The target was a dehydrogenase from Paenibacillus.

Target sequence: MPRISYEEAKAKYQLWNEAEDAIATGKAYSIAGRSLTRADMDTVLMMKRKYGRIVDAYENGGRRRSRTSGFYPVDR

Starting antibody Fv, numbered sequentially along each chain: VH: QVQLVQSGAEVKKPGASVKVSCKASGYKLYLVDMHWVRQAPGQGLEWMGYINDPFEEIKYHQNFKDRVTMTRDTSISTAYMELSRLRSDDTAVYYCARGEAGRIGDGSIHYWGQGTTVTVSS VL: DIVMSQSPSSLSASVGDRVTITCKSSQSLLDSITGKNLLAWYQQKPGKSPKLLIYWASSLESGVPDRFSGSGSGTDFTLTISSLQPEDFATYYCQQSYSGYTFGQGTKLEIK

A model of the two together, with the target as the first chain:
Amino acid sequence: MPRISYEEAKAKYQLWNEAEDAIATGKAYSIAGRSLTRADMDTVLMMKRKYGRIVDAYENGGRRRSRTSGFYPVDR
Amino acid sequence: QVQLVQSGAEVKKPGASVKVSCKASGYKLYLVDMHWVRQAPGQGLEWMGYINDPFEEIKYHQNFKDRVTMTRDTSISTAYMELSRLRSDDTAVYYCARGEAGRIGDGSIHYWGQGTTVTVSS
Amino acid sequence: DIVMSQSPSSLSASVGDRVTITCKSSQSLLDSITGKNLLAWYQQKPGKSPKLLIYWASSLESGVPDRFSGSGSGTDFTLTISSLQPEDFATYYCQQSYSGYTFGQGTKLEIK
Repeated sequence: MPRISYEEAKAKYQLWNEAEDAIATGKAYSIAGRSLTRADMDTVLMMKRKYGRIVDAYENGGRRRSRTSGFYPVDR
Repeated sequence: QVQLVQSGAEVKKPGASVKVSCKASGYKLYLVDMHWVRQAPGQGLEWMGYINDPFEEIKYHQNFKDRVTMTRDTSISTAYMELSRLRSDDTAVYYCARGEAGRIGDGSIHYWGQGTTVTVSS
Repeated sequence: DIVMSQSPSSLSASVGDRVTITCKSSQSLLDSITGKNLLAWYQQKPGKSPKLLIYWASSLESGVPDRFSGSGSGTDFTLTISSLQPEDFATYYCQQSYSGYTFGQGTKLEIK
């Protein structure tokens, strides 16, 4: 089970999704006083994927999975 | 309406440890950086370290690195700072304090607890 | 660590005076990505917790009287109180957040 709440996981996913968009378009973006650049993209994607998996666990984890979509964030 | 309420004053002997708690109300402990800052009597502010939640980073100032532990329990919105191997010059007021998180943070510390007096006397 | 040096260490002034406090950092605090200097000013009254006055070197925090202003860039910064009031008796600290977090040693302002 995820160690954090659904609301926390969604908020963190959204934060890192916005970071990715800002970096991809060359816009200034900072989190907790740290400015992000394109050199931070690996970290941004790692965090986005981490919290995306937690969100997916909440949204789908209590249900039987019957699809063959292969949809999970990769890299577990 | 954001408040940080710290545990009460402590009197300790040299060599002991102290653990100060800091309970947040009116907001949650995620997506923020939570700092600990101390102030010895008649002295300035000394940054001890923080937990930076978005980056999952804990950083301690080098003066405290081998004696301080900062933790939190987000389920009860409480942060903790533990300082071990206390000595008389650790006598100070210890503050928990919260920065801002988000897309455009200013890197400053916006909300401060009331402080916890720790007295270390032989 | 980035060293923050404040001057003066203390000063006395009268109500209505213009007061200037300086802060110098051992390296530039300018964030080239945002164009902001990562420097803040705090006020601390006796027996109380610090209070944020100025962030980004010159931006006034909400609820802070406009007699307080900040200026400077790079390594040299100034806090100005344009017309000193009795409630401004306090100690003032600058703080950098460019690399880690460091406070200046403080400036004690006494009202004559």

Every structure and binding outcome described here was computed, and none was measured.

In round 1, with heavy-chain Y30R in place, predicted binding fell sharply from that of the starting design. Y30, in CDR-H1, had rested against E8 on a target helix. Arginine could in principle pair with that glutamate, but the variant could not be placed reliably on the target, so no new contacts were available to explain the loss. The starting design remained the current lead.

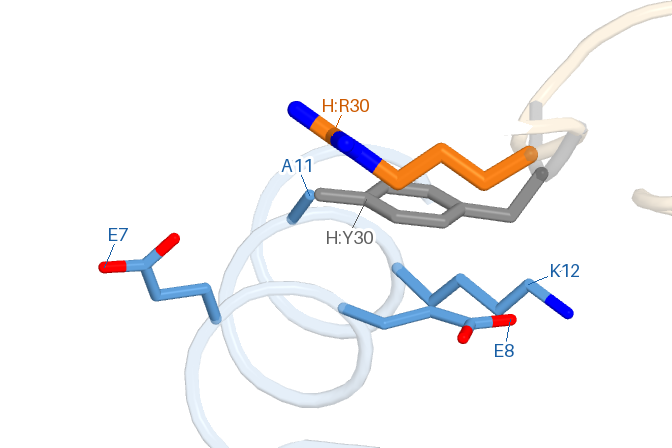
Heavy-chain Y30R beside target E7, E8, A11 and K12, with the old side chain in gray, the new one in orange and target residues in blue. Each close-up shows one of several predicted models, with close polar atoms joined by dashes; the text follows the consensus of the predictions, so the two can differ.

Round 2 examined light-chain T34Y, which left predicted binding essentially unaffected. This CDR-L1 threonine had only grazed target A28 and S35, whereas the larger tyrosine lay against target A28, Y29 and S30. The added contact brought no evident benefit, and the mutation was not kept.

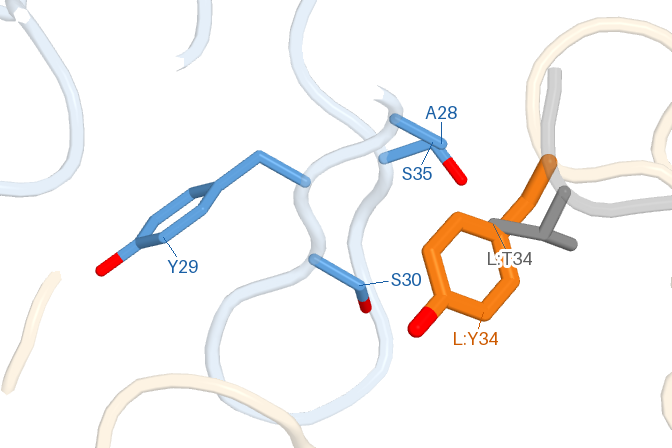
Light-chain T34Y with target A28, Y29, S30 and S35.

Carrying heavy-chain R103N, the round 3 design was improved in predicted binding over the current lead. In CDR-H3, R103 had leaned on target Y29 and shared a backbone hydrogen bond with target S30. Asparagine kept the Y29 contact and formed a hydrogen bond to target E18, while heavy-chain P54 gained contact with target A32. A short, neutral amide may have suited this spot between the target's helix and strand better than a long, flexible arginine. This design became the current lead.

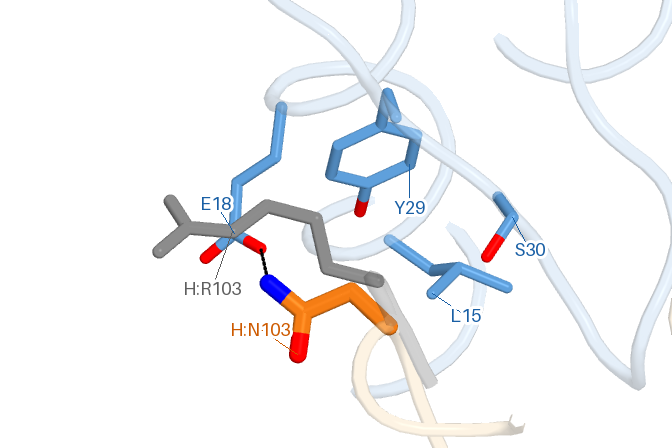
Heavy-chain R103N with target L15, E18, Y29 and S30.

Once heavy-chain Y30H and light-chain T34Y were made in round 4, the binder was expected to grip the target more loosely than the current lead did. Histidine still met target E8, and the new tyrosine reached target A28. However, heavy-chain L31 lost contact with target L15, and light-chain I33 with target S35. Since T34Y alone had been neutral in the starting design, the smaller, more polar ring at heavy-chain position 30 was the likelier cause, although it was not tested separately. Neither mutation was kept.

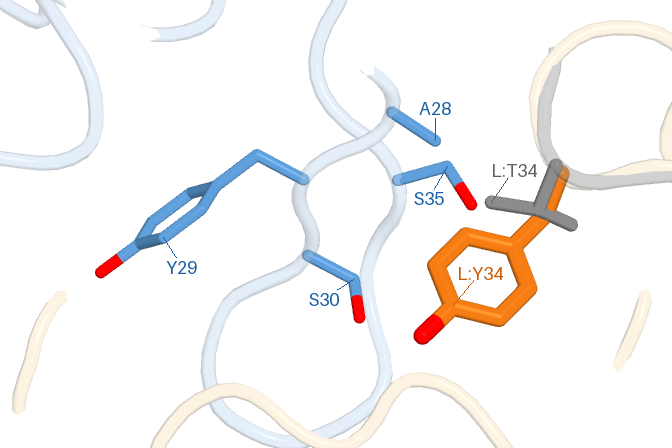
Light-chain T34Y beside target A28, Y29, S30 and S35.

Round 5 paired heavy-chain N103T and G105P, which by prediction probably gave a worse binder. Threonine stayed against target Y29 but lacked asparagine's hydrogen bond to target E18. Further along CDR-H3, proline touched target S30 without the backbone hydrogen bond that glycine had made there, consistent with proline having no amide hydrogen to donate. Heavy-chain L31 also parted from target L15. Either missing bond could have mattered, and the current lead was retained.

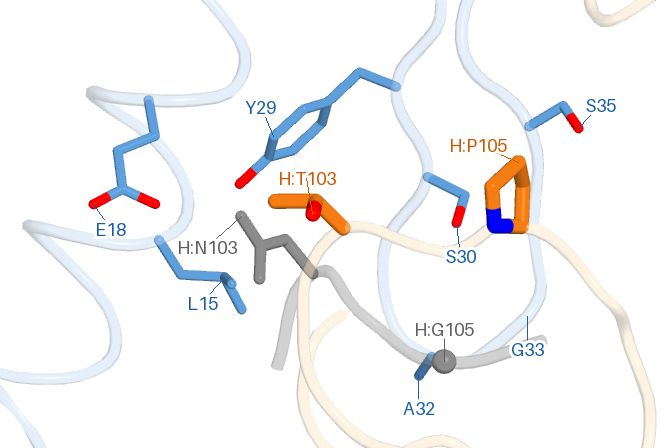
Heavy-chain N103T and G105P among target residues including L15, E18, Y29 and S30.

With heavy-chain K28H and Y30M and light-chain Y101V in place in round 6, computed binding dropped steeply. Beforehand, K28 in CDR-H1 had made no consistent contact, Y30 had rested on target E8, and Y101 in CDR-L3 had just brushed target A32. No dependable model of the complex emerged, so the loss could not be assigned to one mutation, though it fitted the earlier losses on replacing Y30. All three were discarded.

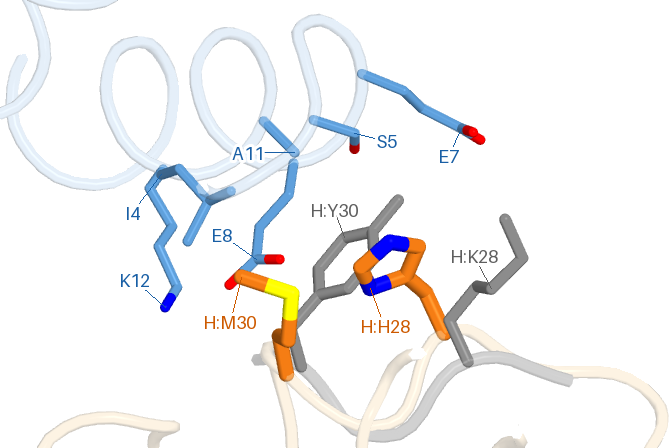
Heavy-chain Y30M and K28H, overlaid on the earlier design's pose, near target I4, S5, E7, E8, A11 and K12.

Round 7 examined heavy-chain G105I with light-chain D31S, and the pair diminished predicted binding. Isoleucine lay against target I31 and A32, but the backbone hydrogen bond from G105 to target S30 was gone. In CDR-L1, D31 had hydrogen-bonded to target S35, which the shorter serine scarcely reached. The new hydrophobic contact apparently did not repay the loss of two hydrogen bonds, and the current lead stood.

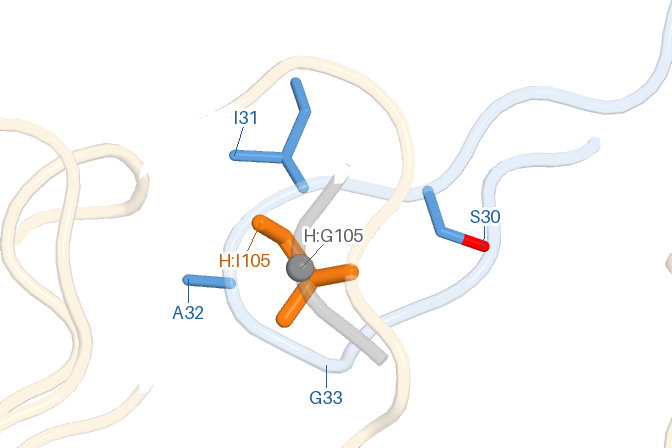
Heavy-chain G105I with target S30, I31, A32 and G33.

Carrying heavy-chain G102E, the round 8 design was severely impaired in predicted binding relative to the current lead. This CDR-H3 glycine had sat just within reach of target L15 and A32. The variant's position on the target was too uncertain to show new contacts. A charged side chain may have been unwelcome beside those nonpolar residues, or the loop may have needed glycine's backbone freedom. G102 was retained.

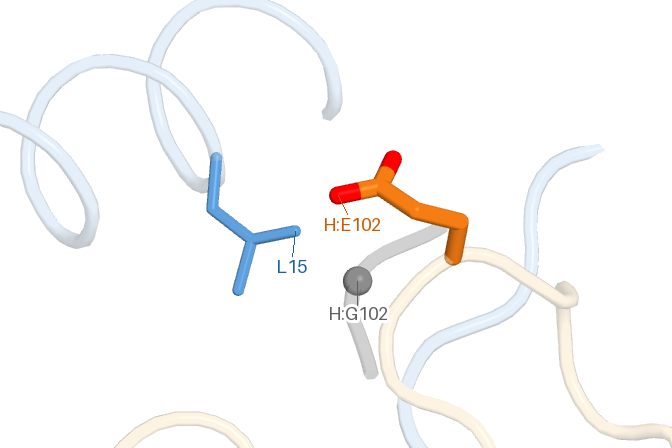
Heavy-chain G102E, overlaid on the earlier design's pose, beside target L15.

Once heavy-chain D53E and F55G were made in round 9, the modelled grip was far looser than that of the current lead. In CDR-H2, D53 had formed a salt bridge with target K12 while lying near the like-charged target E8. F55 had nestled among target W16, I31, R34 and L36. Stripping an aromatic ring from that largely hydrophobic patch was a plausible cause, but the variant gave no trustworthy bound structure and the mutations were not separated. Both were dropped.

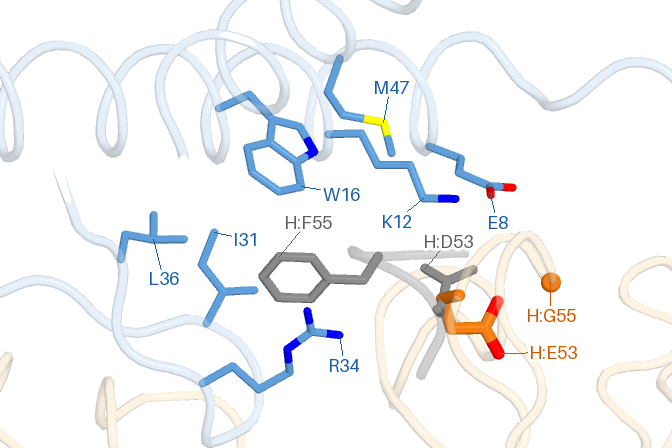
Heavy-chain F55G and D53E, overlaid on the earlier design's pose, with target residues including E8, K12, W16, I31, R34 and L36.

Round 10 introduced heavy-chain G107I, and the prediction indicated a probably weaker binder. Glycine at this CDR-H3 position had skimmed target G33, and isoleucine made only glancing contact with target S30 and G33. The larger changes lay nearby, where heavy-chain N103 lost both its hydrogen bond to target E18 and its contact with target Y29, and heavy-chain I104 met Y29 instead. The branched side chain may therefore have shifted the loop. It was not carried forward.

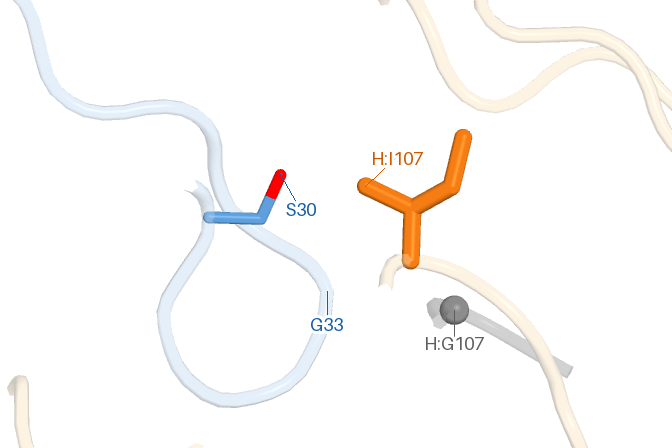
Heavy-chain G107I with target S30 and G33.

In round 11, with heavy-chain N52I and G107Y in place, predicted binding fell a long way. N52 in CDR-H2 had lightly touched target A32 and R34, and G107 had done the same at target G33. Both thus faced the short turn between two target strands, which the more hydrophobic replacements may have fitted poorly. Without a reliable bound structure, the cause stayed unresolved. The current lead was unchanged.

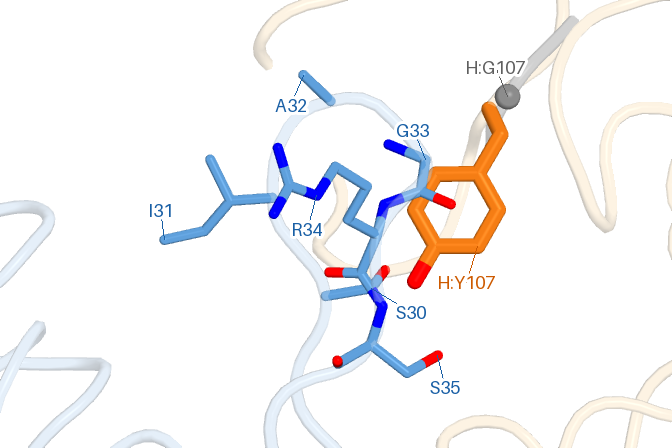
Heavy-chain G107Y, overlaid on the earlier design's pose, with target S30 through S35.

Round 12 examined heavy-chain K28T and Y30R together with light-chain D31Y, a combination that greatly diminished predicted binding. Position 28 still made no lasting contact, while R30 formed a salt bridge with target E8. Light-chain Y31 gave up aspartate's hydrogen bond to target S35, but lay against S35 and L36 and bonded to the L36 backbone. Heavy-chain F55 also reached target T43. Against these gains, heavy-chain L31 lost target A11 and L15, and light-chain I33 lost target S35. Attractive local interactions seemed to have come at the expense of neighbouring packing, and the set was rejected.

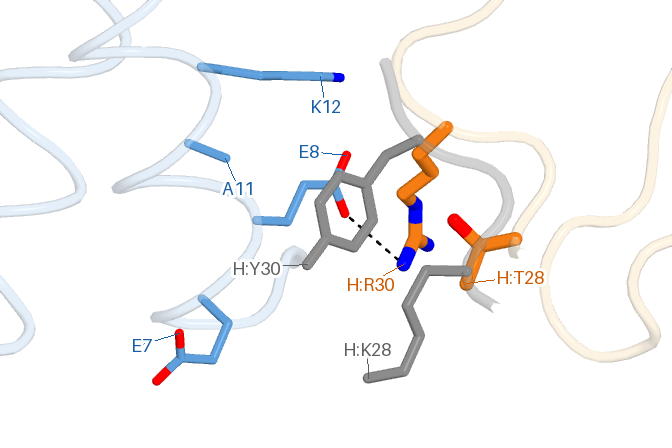
Heavy-chain Y30R and K28T with target E7, E8, A11 and K12.

Carrying heavy-chain D53P, I104S and G107K, the round 13 design was improved in computed binding over the current lead. Proline exchanged aspartate's salt bridge with target K12 for a backbone hydrogen bond to the same residue, and removed a negative charge from beside target E8. The heavy-chain framework residue R72 now formed a salt bridge with E8. S104 brushed target S30, where isoleucine had held no regular contact, and K107 settled against target G33. Heavy-chain P54 gained a backbone hydrogen bond to target W16, and heavy-chain E56 came to rest on target K50. Meanwhile, heavy-chain L31 lost target K12 and L15, and heavy-chain D33 lost target A32.

Relief of charge repulsion may have helped, and flexible lysine may have fitted position 107 more easily than isoleucine or tyrosine, but no mutation could be credited alone. All three entered the current lead.

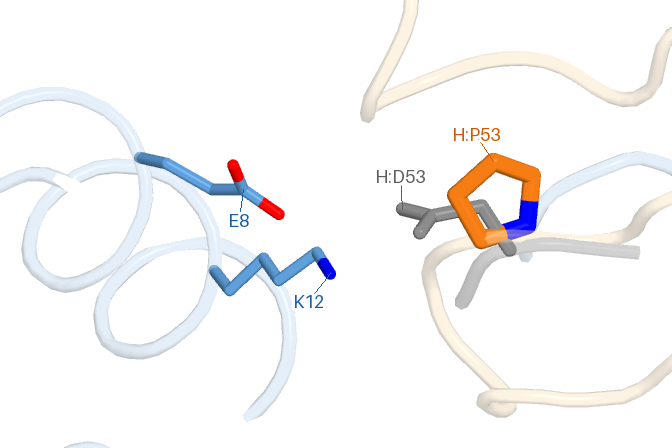
Heavy-chain D53P with target E8 and K12.

Once heavy-chain A101G and light-chain T34Y were made in round 14, the binder was predicted to grip more tightly than the current lead. Neither alanine nor glycine at position 101, in CDR-H3, engaged the target consistently. Light-chain T34 had only grazed target S35, whereas tyrosine lay against target A28 and S35 and hydrogen-bonded to target S30 and to the backbone of Y29 and S30. Heavy-chain D33 also regained target A32. The tyrosine had made none of these hydrogen bonds in rounds 2 and 4, so its fit probably depended on A101G or on the mutations adopted in between. Both mutations were kept.

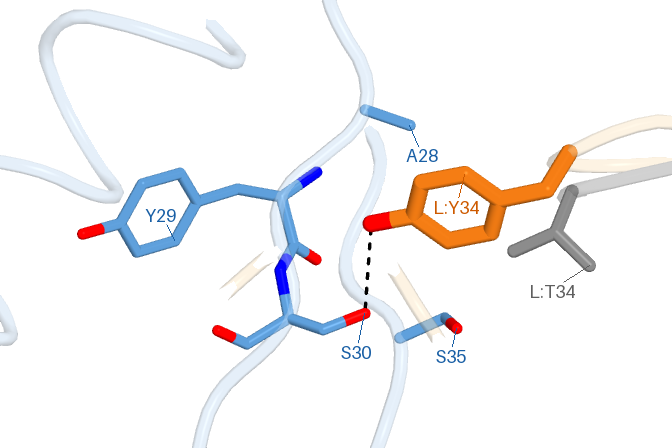
Light-chain T34Y alongside target A28, Y29, S30 and S35.

Round 15 combined heavy-chain D33E and N103R with light-chain Y34N, and the modelled result was probably a much worse binder. In CDR-H1, the longer glutamate kept only a marginal contact with target A32. R103 skimmed target S30 and G33, lacking asparagine's packing against Y29 and its backbone bond with S30. Light-chain N34 preserved none of the tyrosine's contacts. Heavy-chain Y30 gained target A11 and heavy-chain Y50 bonded to target R34, but heavy-chain L31 lost A11 and heavy-chain N52 lost its bond to the target A32 backbone. A weakened hold along target A28 to A32 plausibly explained the loss, and the current lead was retained.

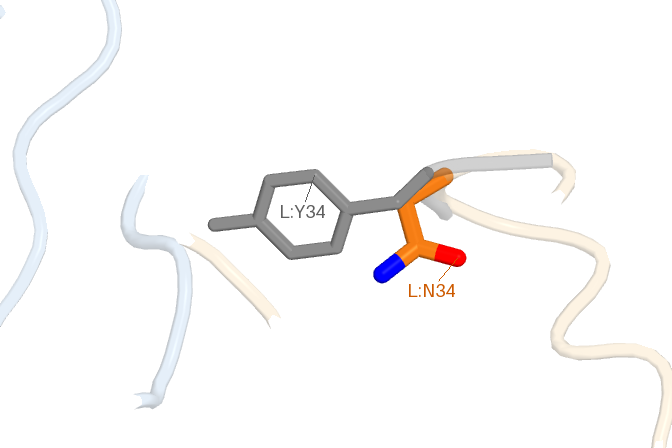
Light-chain Y34N, with the previous binder overlaid on the new pose and no target residue near enough to be drawn.

The best design overall came from round 14 and carried heavy-chain D53P, A101G, R103N, I104S and G107K with light-chain T34Y. Its interface was modelled with confidence, and its predicted binding was far better than that of the starting design.

Final sequence: VH: QVQLVQSGAEVKKPGASVKVSCKASGYKLYLVDMHWVRQAPGQGLEWMGYINPPFEEIKYHQNFKDRVTMTRDTSISTAYMELSRLRSDDTAVYYCARGEGGNSGDKSIHYWGQGTTVTVSS VL: DIVMSQSPSSLSASVGDRVTITCKSSQSLLDSIYGKNLLAWYQQKPGKSPKLLIYWASSLESGVPDRFSGSGSGTDFTLTISSLQPEDFATYYCQQSYSGYTFGQGTKLEIK

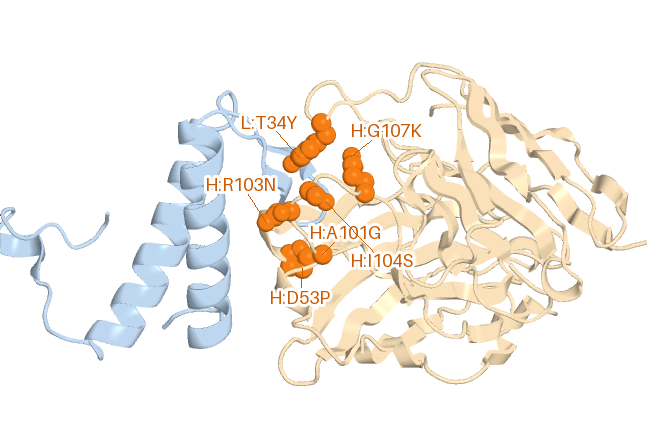
The whole final complex, with the target in pale blue, the binder in pale orange and side chains that differ from the start as orange spheres.

Overall, the predictions favored a binder that hydrogen-bonded to the target strand around Y29 and S30. Heavy-chain N103 and G105 did so through their backbones in the final design, joined by a tyrosine at light-chain position 34, while light-chain I33 covered target S35 and T37. The hydrophobic centre of the interface paired heavy-chain P54 and the aromatic F55 with target L15, W16, I31 and L36. Around it, the favored design matched charges, with heavy-chain E56 and E57 facing target K50 and R34, heavy-chain R72 facing target E8, and a neutral residue at heavy-chain position 53.

The predictions also favored keeping tyrosine at heavy-chain position 30 and glycine at 102, and avoiding isoleucine at 107, where lysine was accommodated. Less certainly, because the evidence came from combined mutations, they disfavored removing the heavy-chain F55 ring or replacing heavy-chain N52, heavy-chain G105 or light-chain D31. Extra packing or a new salt bridge did not ensure better predicted binding, particularly when existing contacts were lost in exchange.